# Tuning a nanobody against an actinomycete protein

The binder covers a stretch of helix on its target, together with a neighboring loop and part of a second helix. The target is annotated as a serine/threonine protein kinase from Actinomycetes, though this sequence may be just one domain of it. The binder is a nanobody, numbered sequentially along its chain, with binding loops called CDR1, CDR2 and CDR3.

Target sequence: MADAACPGCGLALPATPGAPAREGYRSSPECAALLGEVVAFGMAHPVELARWHQTTTDAYLLQHVSADTKPIAMCFALNTLYLVLERGWTGLEGRAAHGHLANTVPRDEWLRFDVPASVGDVTVLEPALASSPEEQAAAVERWGRSVWAAWSHVHDDVRAMTDRQLGGWRP

Starting nanobody: QVQLVESGGGLVQAGGSLRLSCAASGSDYGIVVSGWYRQAPGKQRELVAAILLNGKTNYADSVKGRFTLSRDNAKNTVYLQMNSLKPEDTAVYYCNVFDDEFYWGQGTQVTVSS

This is the structural model for those sequences.
């Protein structure tokens, strides 16, 4: 079995026989498995890592967009990268904003943005290799920043959309 | 929207066994991690066991060797087999899954009498 590059993020890993694909994402089964490891580690270390769950979800989604990715899911991933990385919000505050926006913004107003040709060089492998909660938090931050940078063509639109929709709302 | 239906709790004598079930529906993106948490009165909620998409399982040290987490992919259901139960295992047990965010069950009471 030869390595195959993940169709979304490009990460090449040895094939794992029988690994289930994650539907709705343009992702190899091996990348989905690493996401599970990162999430499970975070579940075991909530003091250090609960704030980073949202960034993990955002970075993974934005590297594995498929035709089935809903516009609201893409917008939510982009707006919490903005809020966390540029505005200093915690991931928990970002998740609260998603609840607020889901209740206040009409469903048909959410738009899909064009996926960049490159979605960043940092992948789920970096946080998956972490050996401590502190190391994983740092790796998730680097991953989120790499993905946010790869989506730079939408930055102005995402900033404007998010600030307008929140309108001064804070959790 | 993921919905979780838990079952299988109850009252049992120390040394006995129970099997908890959690059936999930409504996953848009596929469940990456499923697991069980528990919360005893006056205590914080703690992870008991988790099963990943690839079948790997993780257990809290306090339950290793006594509890077994398994999954039926066709039914989208996870099971927690709890053997050699101790009074310290008394808690409300919550099913938890991660899809695009965490979803929680309503909780099921497990009471282990001495």
């Amino acid at each position: 079995m030869a390595d195959a590059a993940c169709p979304g993020c490009g990460l090449a890993l040895p094939a794992t026989p029988g690994a289930p694909a994650r539907e709705g994402y343009r992702s190899s089964p091996e990348c989905a498995a690493l996401l599970g490891e990162v999430v499970a580690f975070g579940m075991a270390h909530p003091v250090e890592l609960a704030r980073w769950h949202q960034t993990t979800t955002d970075a993974y989604l934005l590297q594995h967009v498929s035709a089935d990715t809903k516009p609201i899911a893409m917008c939510f991933a982009l707006n919490t990268l903005y809020l966390v990385l540029e505005r200093g919000w915690t991931g928990l505050e970002g998740r609260a904003a998603h609840g607020h926006l889901a209740n206040t913004v009409p469903r048909d107003e959410w738009l899909r943005f064009d996926v960049p040709a490159s979605v960043g060089d940092v992948t789920v492998l970096e946080p998956a290799l972490a050996s401590s909660p502190e190391e994983q938090a740092a790796a998730v931050e680097r991953w989120g920043r790499s993905v946010w940078a790869a989506w730079s063509h939408v930055h102005d639109d995402v900033r404007a959309m998010t600030d307008r929709q929140l309108g001064g709302w804070r959790p | 929207q993921v919905q979780l239906v838990e079952s299988g709790g109850g009252l049992v004598q120390a040394g006995g066994s129970l099997r908890l079930s959690c059936a999930a529906s409504g996953s848009d993106y596929g469940i990456v991690v499923s697991g069980w948490y528990r919360q005893a009165p006056g205590k914080q909620r703690e992870l008991v066991a988790a099963i990943l998409l690839n079948g790997k399982t993780n257990y809290a040290d306090s339950v290793k060797g006594r509890f077994t987490l398994s999954r039926d992919n066709a039914k989208n259901t996870v099971y927690l087999q709890m053997n050699s139960l101790k009074p310290e295992d008394t808690a409300v047990y919550y099913c938890n899954v991660f899809d695009d965010e965490f979803y929680w069950g309503q909780g099921t009471q497990v009471t282990v009498s001495s």

All structures and effects on binding here are computed predictions, not measurements. Each trial makes substitutions in the parent, meaning the best design so far.

## N58Y

Which way does N58Y move binding? Upward: predicted binding improves.

The binder's Asn58, in CDR2, only grazes target Ala40. Tyrosine packs against that alanine and hydrogen-bonds to target Glu37, although binder Leu52 loses its own contact with Ala40. The ring probably helps by covering more of the helix. Tyr58 is carried forward.

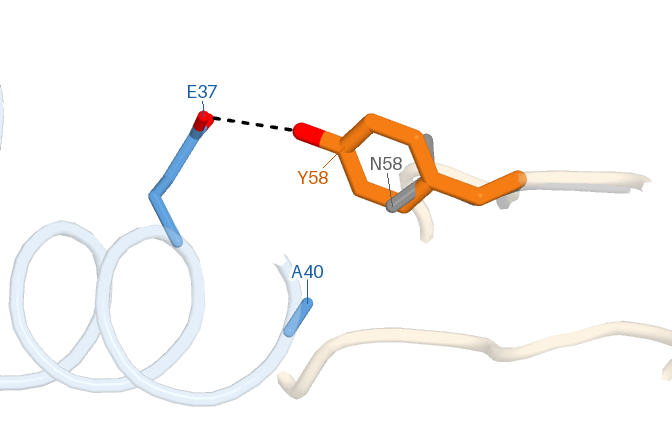
N58Y beside target Glu37 and Ala40, with the old side chain gray, the new one orange and target residues blue. Each close-up shows one of several predicted models, with close polar atoms joined by dashes; the description keeps to bonds found in a majority of the models.

## D28I/N54S

What is the expected effect of D28I/N54S? It is expected to enhance binding greatly.

In CDR1, Asp28 gives up a salt bridge to target Lys70, and isoleucine finds no lasting partner. In CDR2, Ser54 merely brushes target Glu37, much as asparagine did. Elsewhere, binder Tyr29 trades a backbone hydrogen bond with target Arg22 for one with Glu23, and binder Val33 gains target Ala40. CDR1 may be settling into a better position, but this trial cannot apportion the credit. Both substitutions stay.

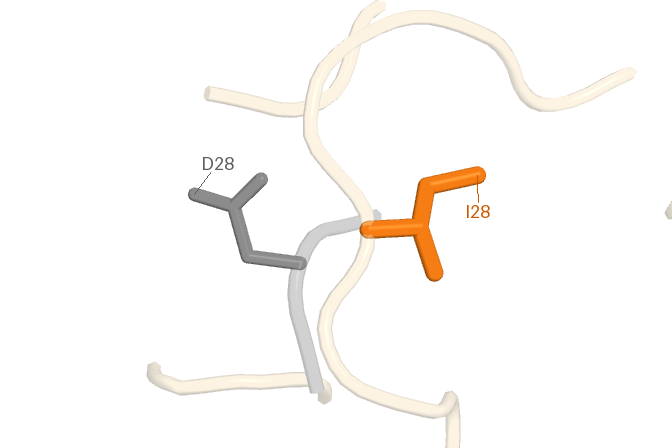
D28I, with the old binder overlaid on the new pose and no target residue near enough to draw.

## Y29N/V33L

Is binding diminished by Y29N/V33L? Yes, sharply, according to the prediction.

Both positions lie in CDR1. Asn29 keeps the backbone bond to target Glu23 but loses tyrosine's packing against Glu23, Gly24 and Tyr25. Leu33 retains target Val39, Ala40 and Met43 but loses Gly36. Either change could be responsible, and the parent stands.

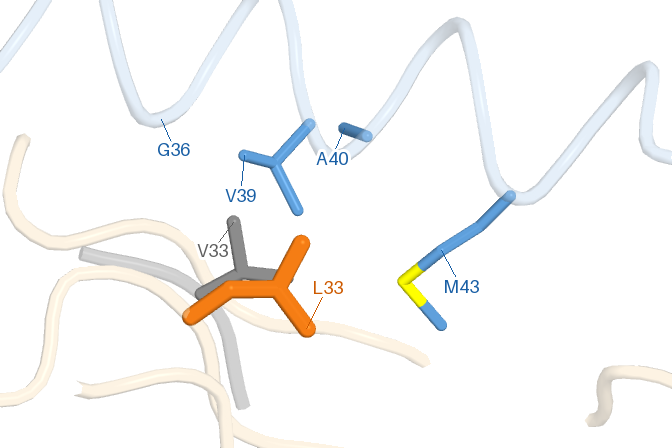
V33L beside target Gly36, Val39, Ala40 and Met43.

## L52A

Is there a binding penalty from L52A? None; the prediction shows a bonus.

Leu52 in CDR2 lies against target Gly36, Glu37 and Ala40, and alanine keeps all but Ala40. Meanwhile binder Ser54 gains a hydrogen bond to target Glu37, and binder Tyr58 reaches target Phe41. Removing bulk may let the loop sit closer to the helix. Ala52 joins the parent.

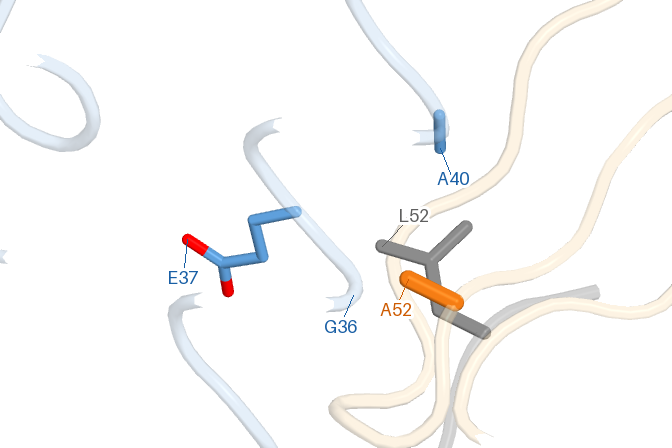
L52A beside target Gly36, Glu37 and Ala40.

## G30N/Y58N

Does G30N/Y58N strengthen, weaken or preserve binding? It preserves it, by this estimate.

Asn30 in CDR1 keeps glycine's backbone bond to target Arg22, adds packing on Arg22 and Glu23, and hydrogen-bonds to the Glu23 backbone. Asn58 loses target Ala40 and Phe41, keeping Ala44. Gains at the target's loop may offset losses on its helix. Neither substitution is kept.

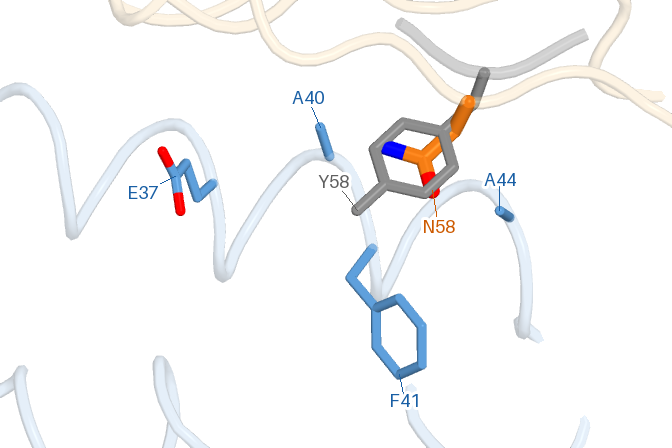
Y58N beside target Glu37, Ala40, Phe41 and Ala44.

## S34M/T57I

Is S34M/T57I an improvement on the parent? No, it is predicted to be on par.

Neither position 34 in CDR1 nor position 57 in CDR2 has steady contact with the target, before or after. Binder Ala50 picks up target Met43, to no evident benefit. The parent remains.

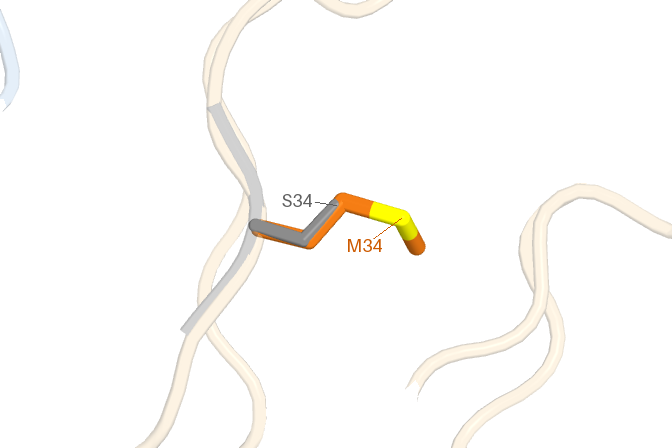
S34M, with no target residue close enough to show.

## V32I

In which direction does V32I shift binding? Neither, in the prediction.

Val32 in CDR1 rests on target Ala32, Leu35 and Gly36. Isoleucine keeps these and also reaches target Arg22. Valine seems to cover this nonpolar patch well enough already, and it stays.

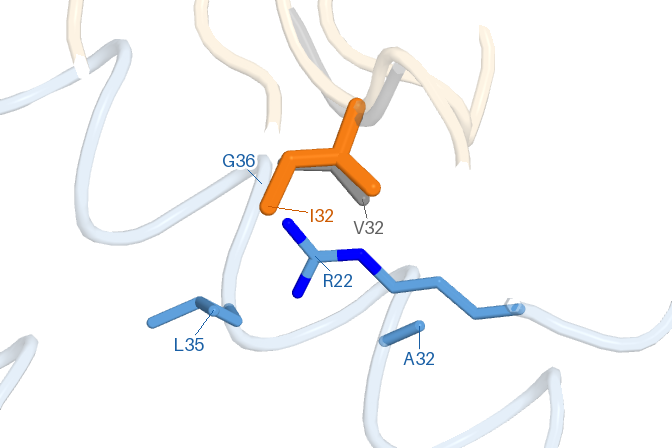
V32I beside target Arg22, Ala32, Leu35 and Gly36.

## E101T

What should we expect from E101T? No appreciable effect on predicted binding.

Glu101 in CDR3 has no steady partner, whereas threonine hydrogen-bonds to target Arg95. A bond at the interface's edge competes with water, which may explain why it adds so little. The substitution is dropped.

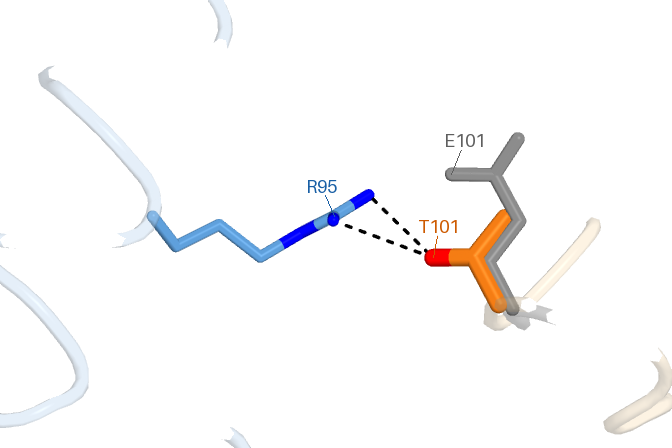
E101T beside target Arg95.

## Y58K

Does Y58K diminish binding? Yes, the predicted loss is large.

The binder's Tyr58 spans target Ala40, Phe41 and Ala44, while lysine touches only Phe41. A flexible, charged side chain is probably a poor cover for this hydrophobic surface. Tyrosine stays.

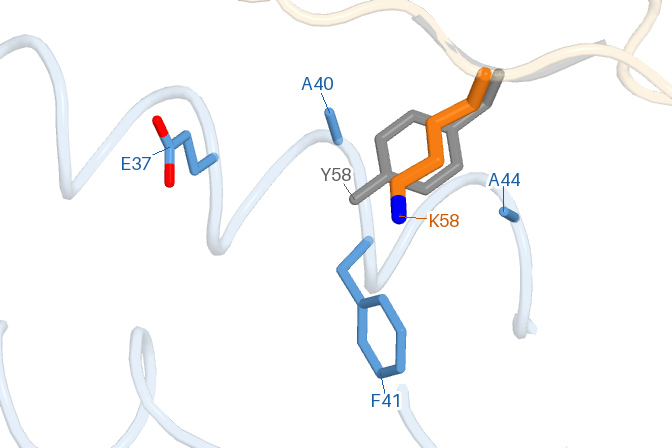
Y58K beside target Glu37, Ala40, Phe41 and Ala44.

## V33W

Does V33W carry a binding penalty? Yes, a heavy one is predicted.

Binder Val33 nestles among target Gly36, Val39, Ala40 and Met43. With tryptophan, the complex has no reliable predicted arrangement, so there are no new contacts to inspect. The large ring likely cannot fit, and valine is retained.

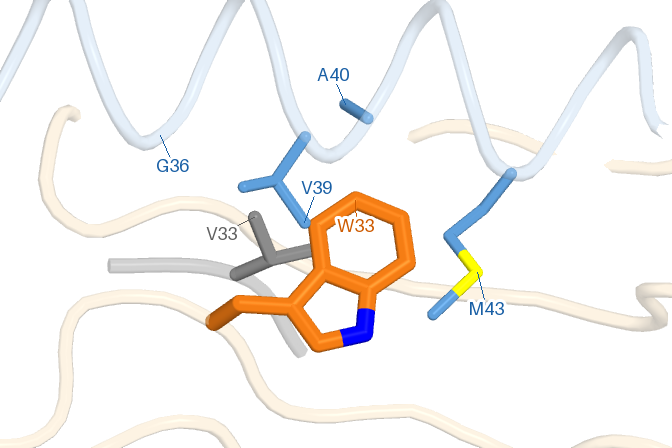
V33W with target Gly36, Val39, Ala40 and Met43.

## Y58I

Is binding strengthened, weakened or preserved by Y58I? Preserved, as far as the computation shows.

Binder Ile58 loses target Phe41 but still packs on Ala40 and Ala44. Set beside lysine, this suggests that nonpolar cover of the alanines matters more than an aromatic ring. With no gain, the parent keeps tyrosine.

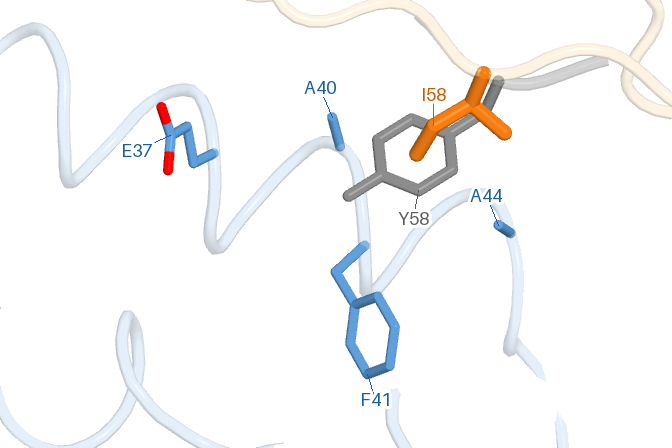
Y58I beside target Glu37, Ala40, Phe41 and Ala44.

## S54N

Does S54N improve on the parent? No, their predicted binding is about level.

Restoring the binder's original asparagine preserves serine's hydrogen bond and packing with target Glu37, so either small polar residue seems to serve. This hints that D28I drove the earlier joint gain, although L52A has since changed the surroundings. Serine remains.

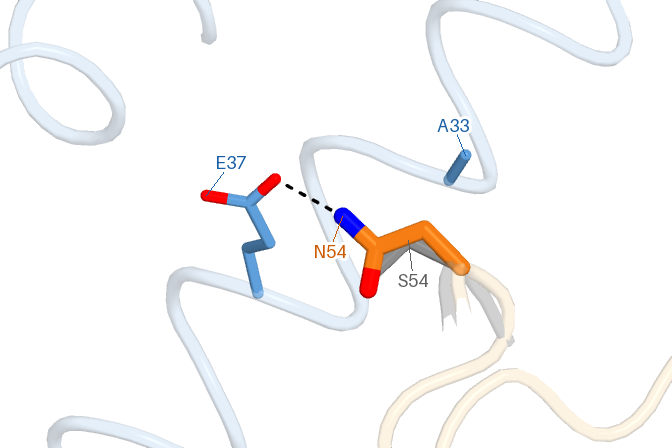
S54N beside target Ala33 and Glu37.

## F102M

Which way does binding go with F102M? It is predicted to hold steady.

Phe102 in CDR3 packs against target Val39, Met43 and His53. Methionine keeps only Met43, yet this long, flexible, nonpolar side chain appears sufficient. The parent is unchanged.

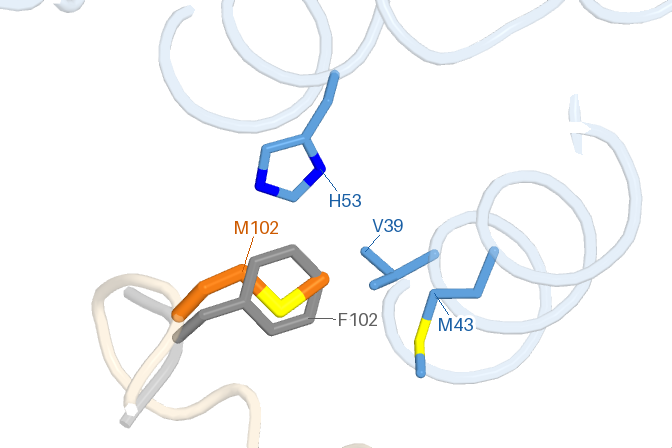
F102M beside target Val39, Met43 and His53.

## V33I/A50I

What is V33I/A50I expected to do? It is expected to diminish binding severely.

Both substitutions add bulk near target Met43, which binder Val33 packs against and Ala50 in CDR2 just grazes. No trustworthy pose emerges. Crowding is plausible, but the blame cannot be pinned on either isoleucine. Both are discarded.

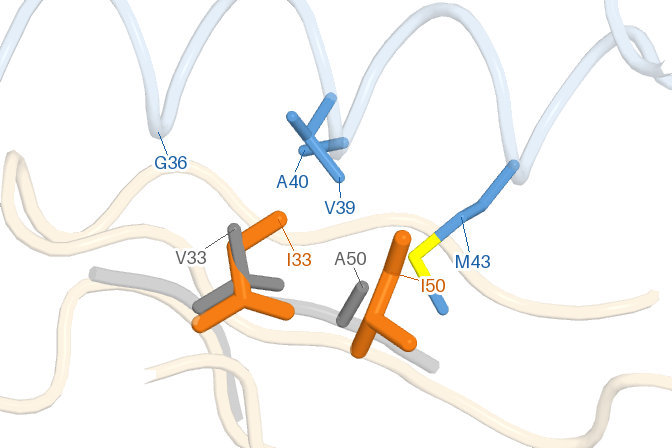
V33I/A50I with target Gly36, Val39, Ala40 and Met43.

## V32S

Is binding diminished in the V32S variant? Yes, the modelled drop is steep.

Binder Ser32 only skims target Ala32, Leu35 and Gly36, where valine packed. Binder Tyr29 also loses target Tyr25, and binder Asp99 loses its backbone bond to target Arg22. Since isoleucine is tolerated, this site seems to need nonpolar bulk. Valine stays.

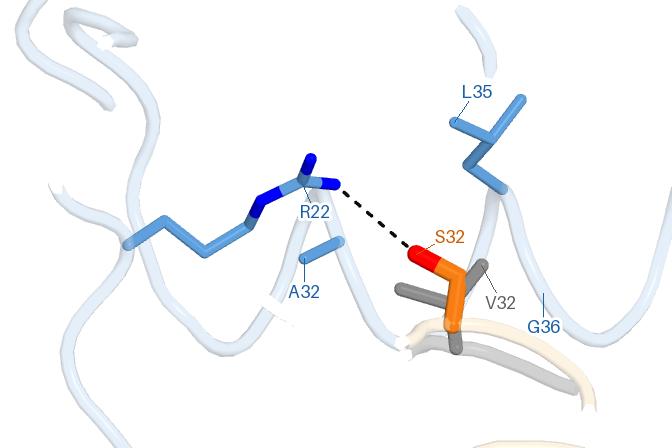
V32S beside target Arg22, Ala32, Leu35 and Gly36.

## K56R

Any binding penalty from K56R? None is predicted, and no bonus either.

Lys56 in CDR2 forms a salt bridge with target Glu37. Arginine keeps it and packs against the glutamate, while binder Ala52 and Ser54 lose their packing there. Either positive side chain seems adequate, and lysine is retained.

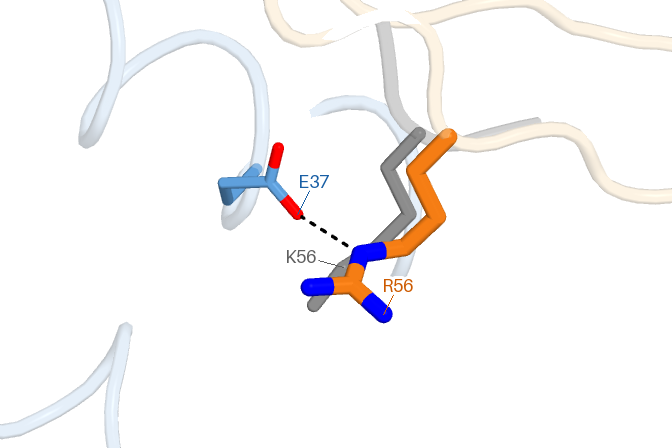
K56R beside target Glu37.

## F102I

Does F102I strengthen, weaken or preserve binding? It weakens it considerably, by this estimate.

Binder Ile102 loses target Val39 and Met43 and scarcely meets His53. CDR1 also sheds contacts with target Gly24 and Leu35. Isoleucine is shorter than phenylalanine or methionine and branches near the backbone, so it probably lacks the reach to Met43. Phenylalanine stays.

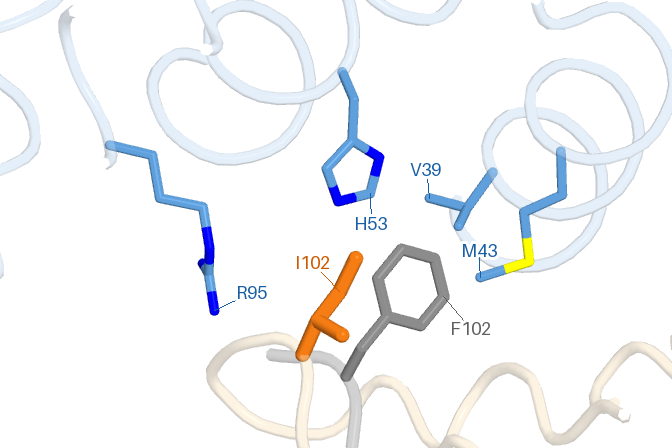
F102I with target Val39, Met43, His53 and Arg95.

## What the target wants

The best design carries D28I/L52A/N54S/N58Y. It is predicted to bind far better than the starting nanobody, with a confidently modelled interface.

Final sequence: QVQLVESGGGLVQAGGSLRLSCAASGSIYGIVVSGWYRQAPGKQRELVAAIALSGKTYYADSVKGRFTLSRDNAKNTVYLQMNSLKPEDTAVYYCNVFDDEFYWGQGTQVTVSS

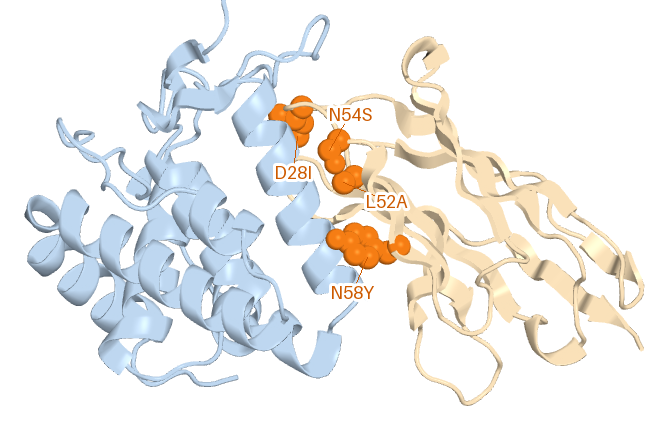
The final complex, with the target pale blue, the binder pale orange and side chains that differ from the start as orange spheres.

The predictions favor close, nonpolar cover of the target helix from Ala32 to Ala44. On the binder, that means valine or isoleucine at 32, valine at 33, a small alanine at 52, tyrosine or isoleucine at 58, and phenylalanine or methionine at 102. Binder Tyr37, Leu47 and Phe98 add further packing but were never varied.

Around this core, target Glu37 is well served by serine or asparagine at binder position 54 and lysine or arginine at 56. The target's Arg22–Tyr25 loop is held by binder Tyr29, Gly30 and Asp99, largely through backbone hydrogen bonds. Ile28 belongs to the favored design despite making no steady contact.

The predictions argue against serine at binder position 32, lysine at 58 and isoleucine at 102. They also discourage extra bulk at 33, though only tryptophan was tested there alone. Added contacts at the rim bring little predicted benefit, so the fit against the helix deserves attention first.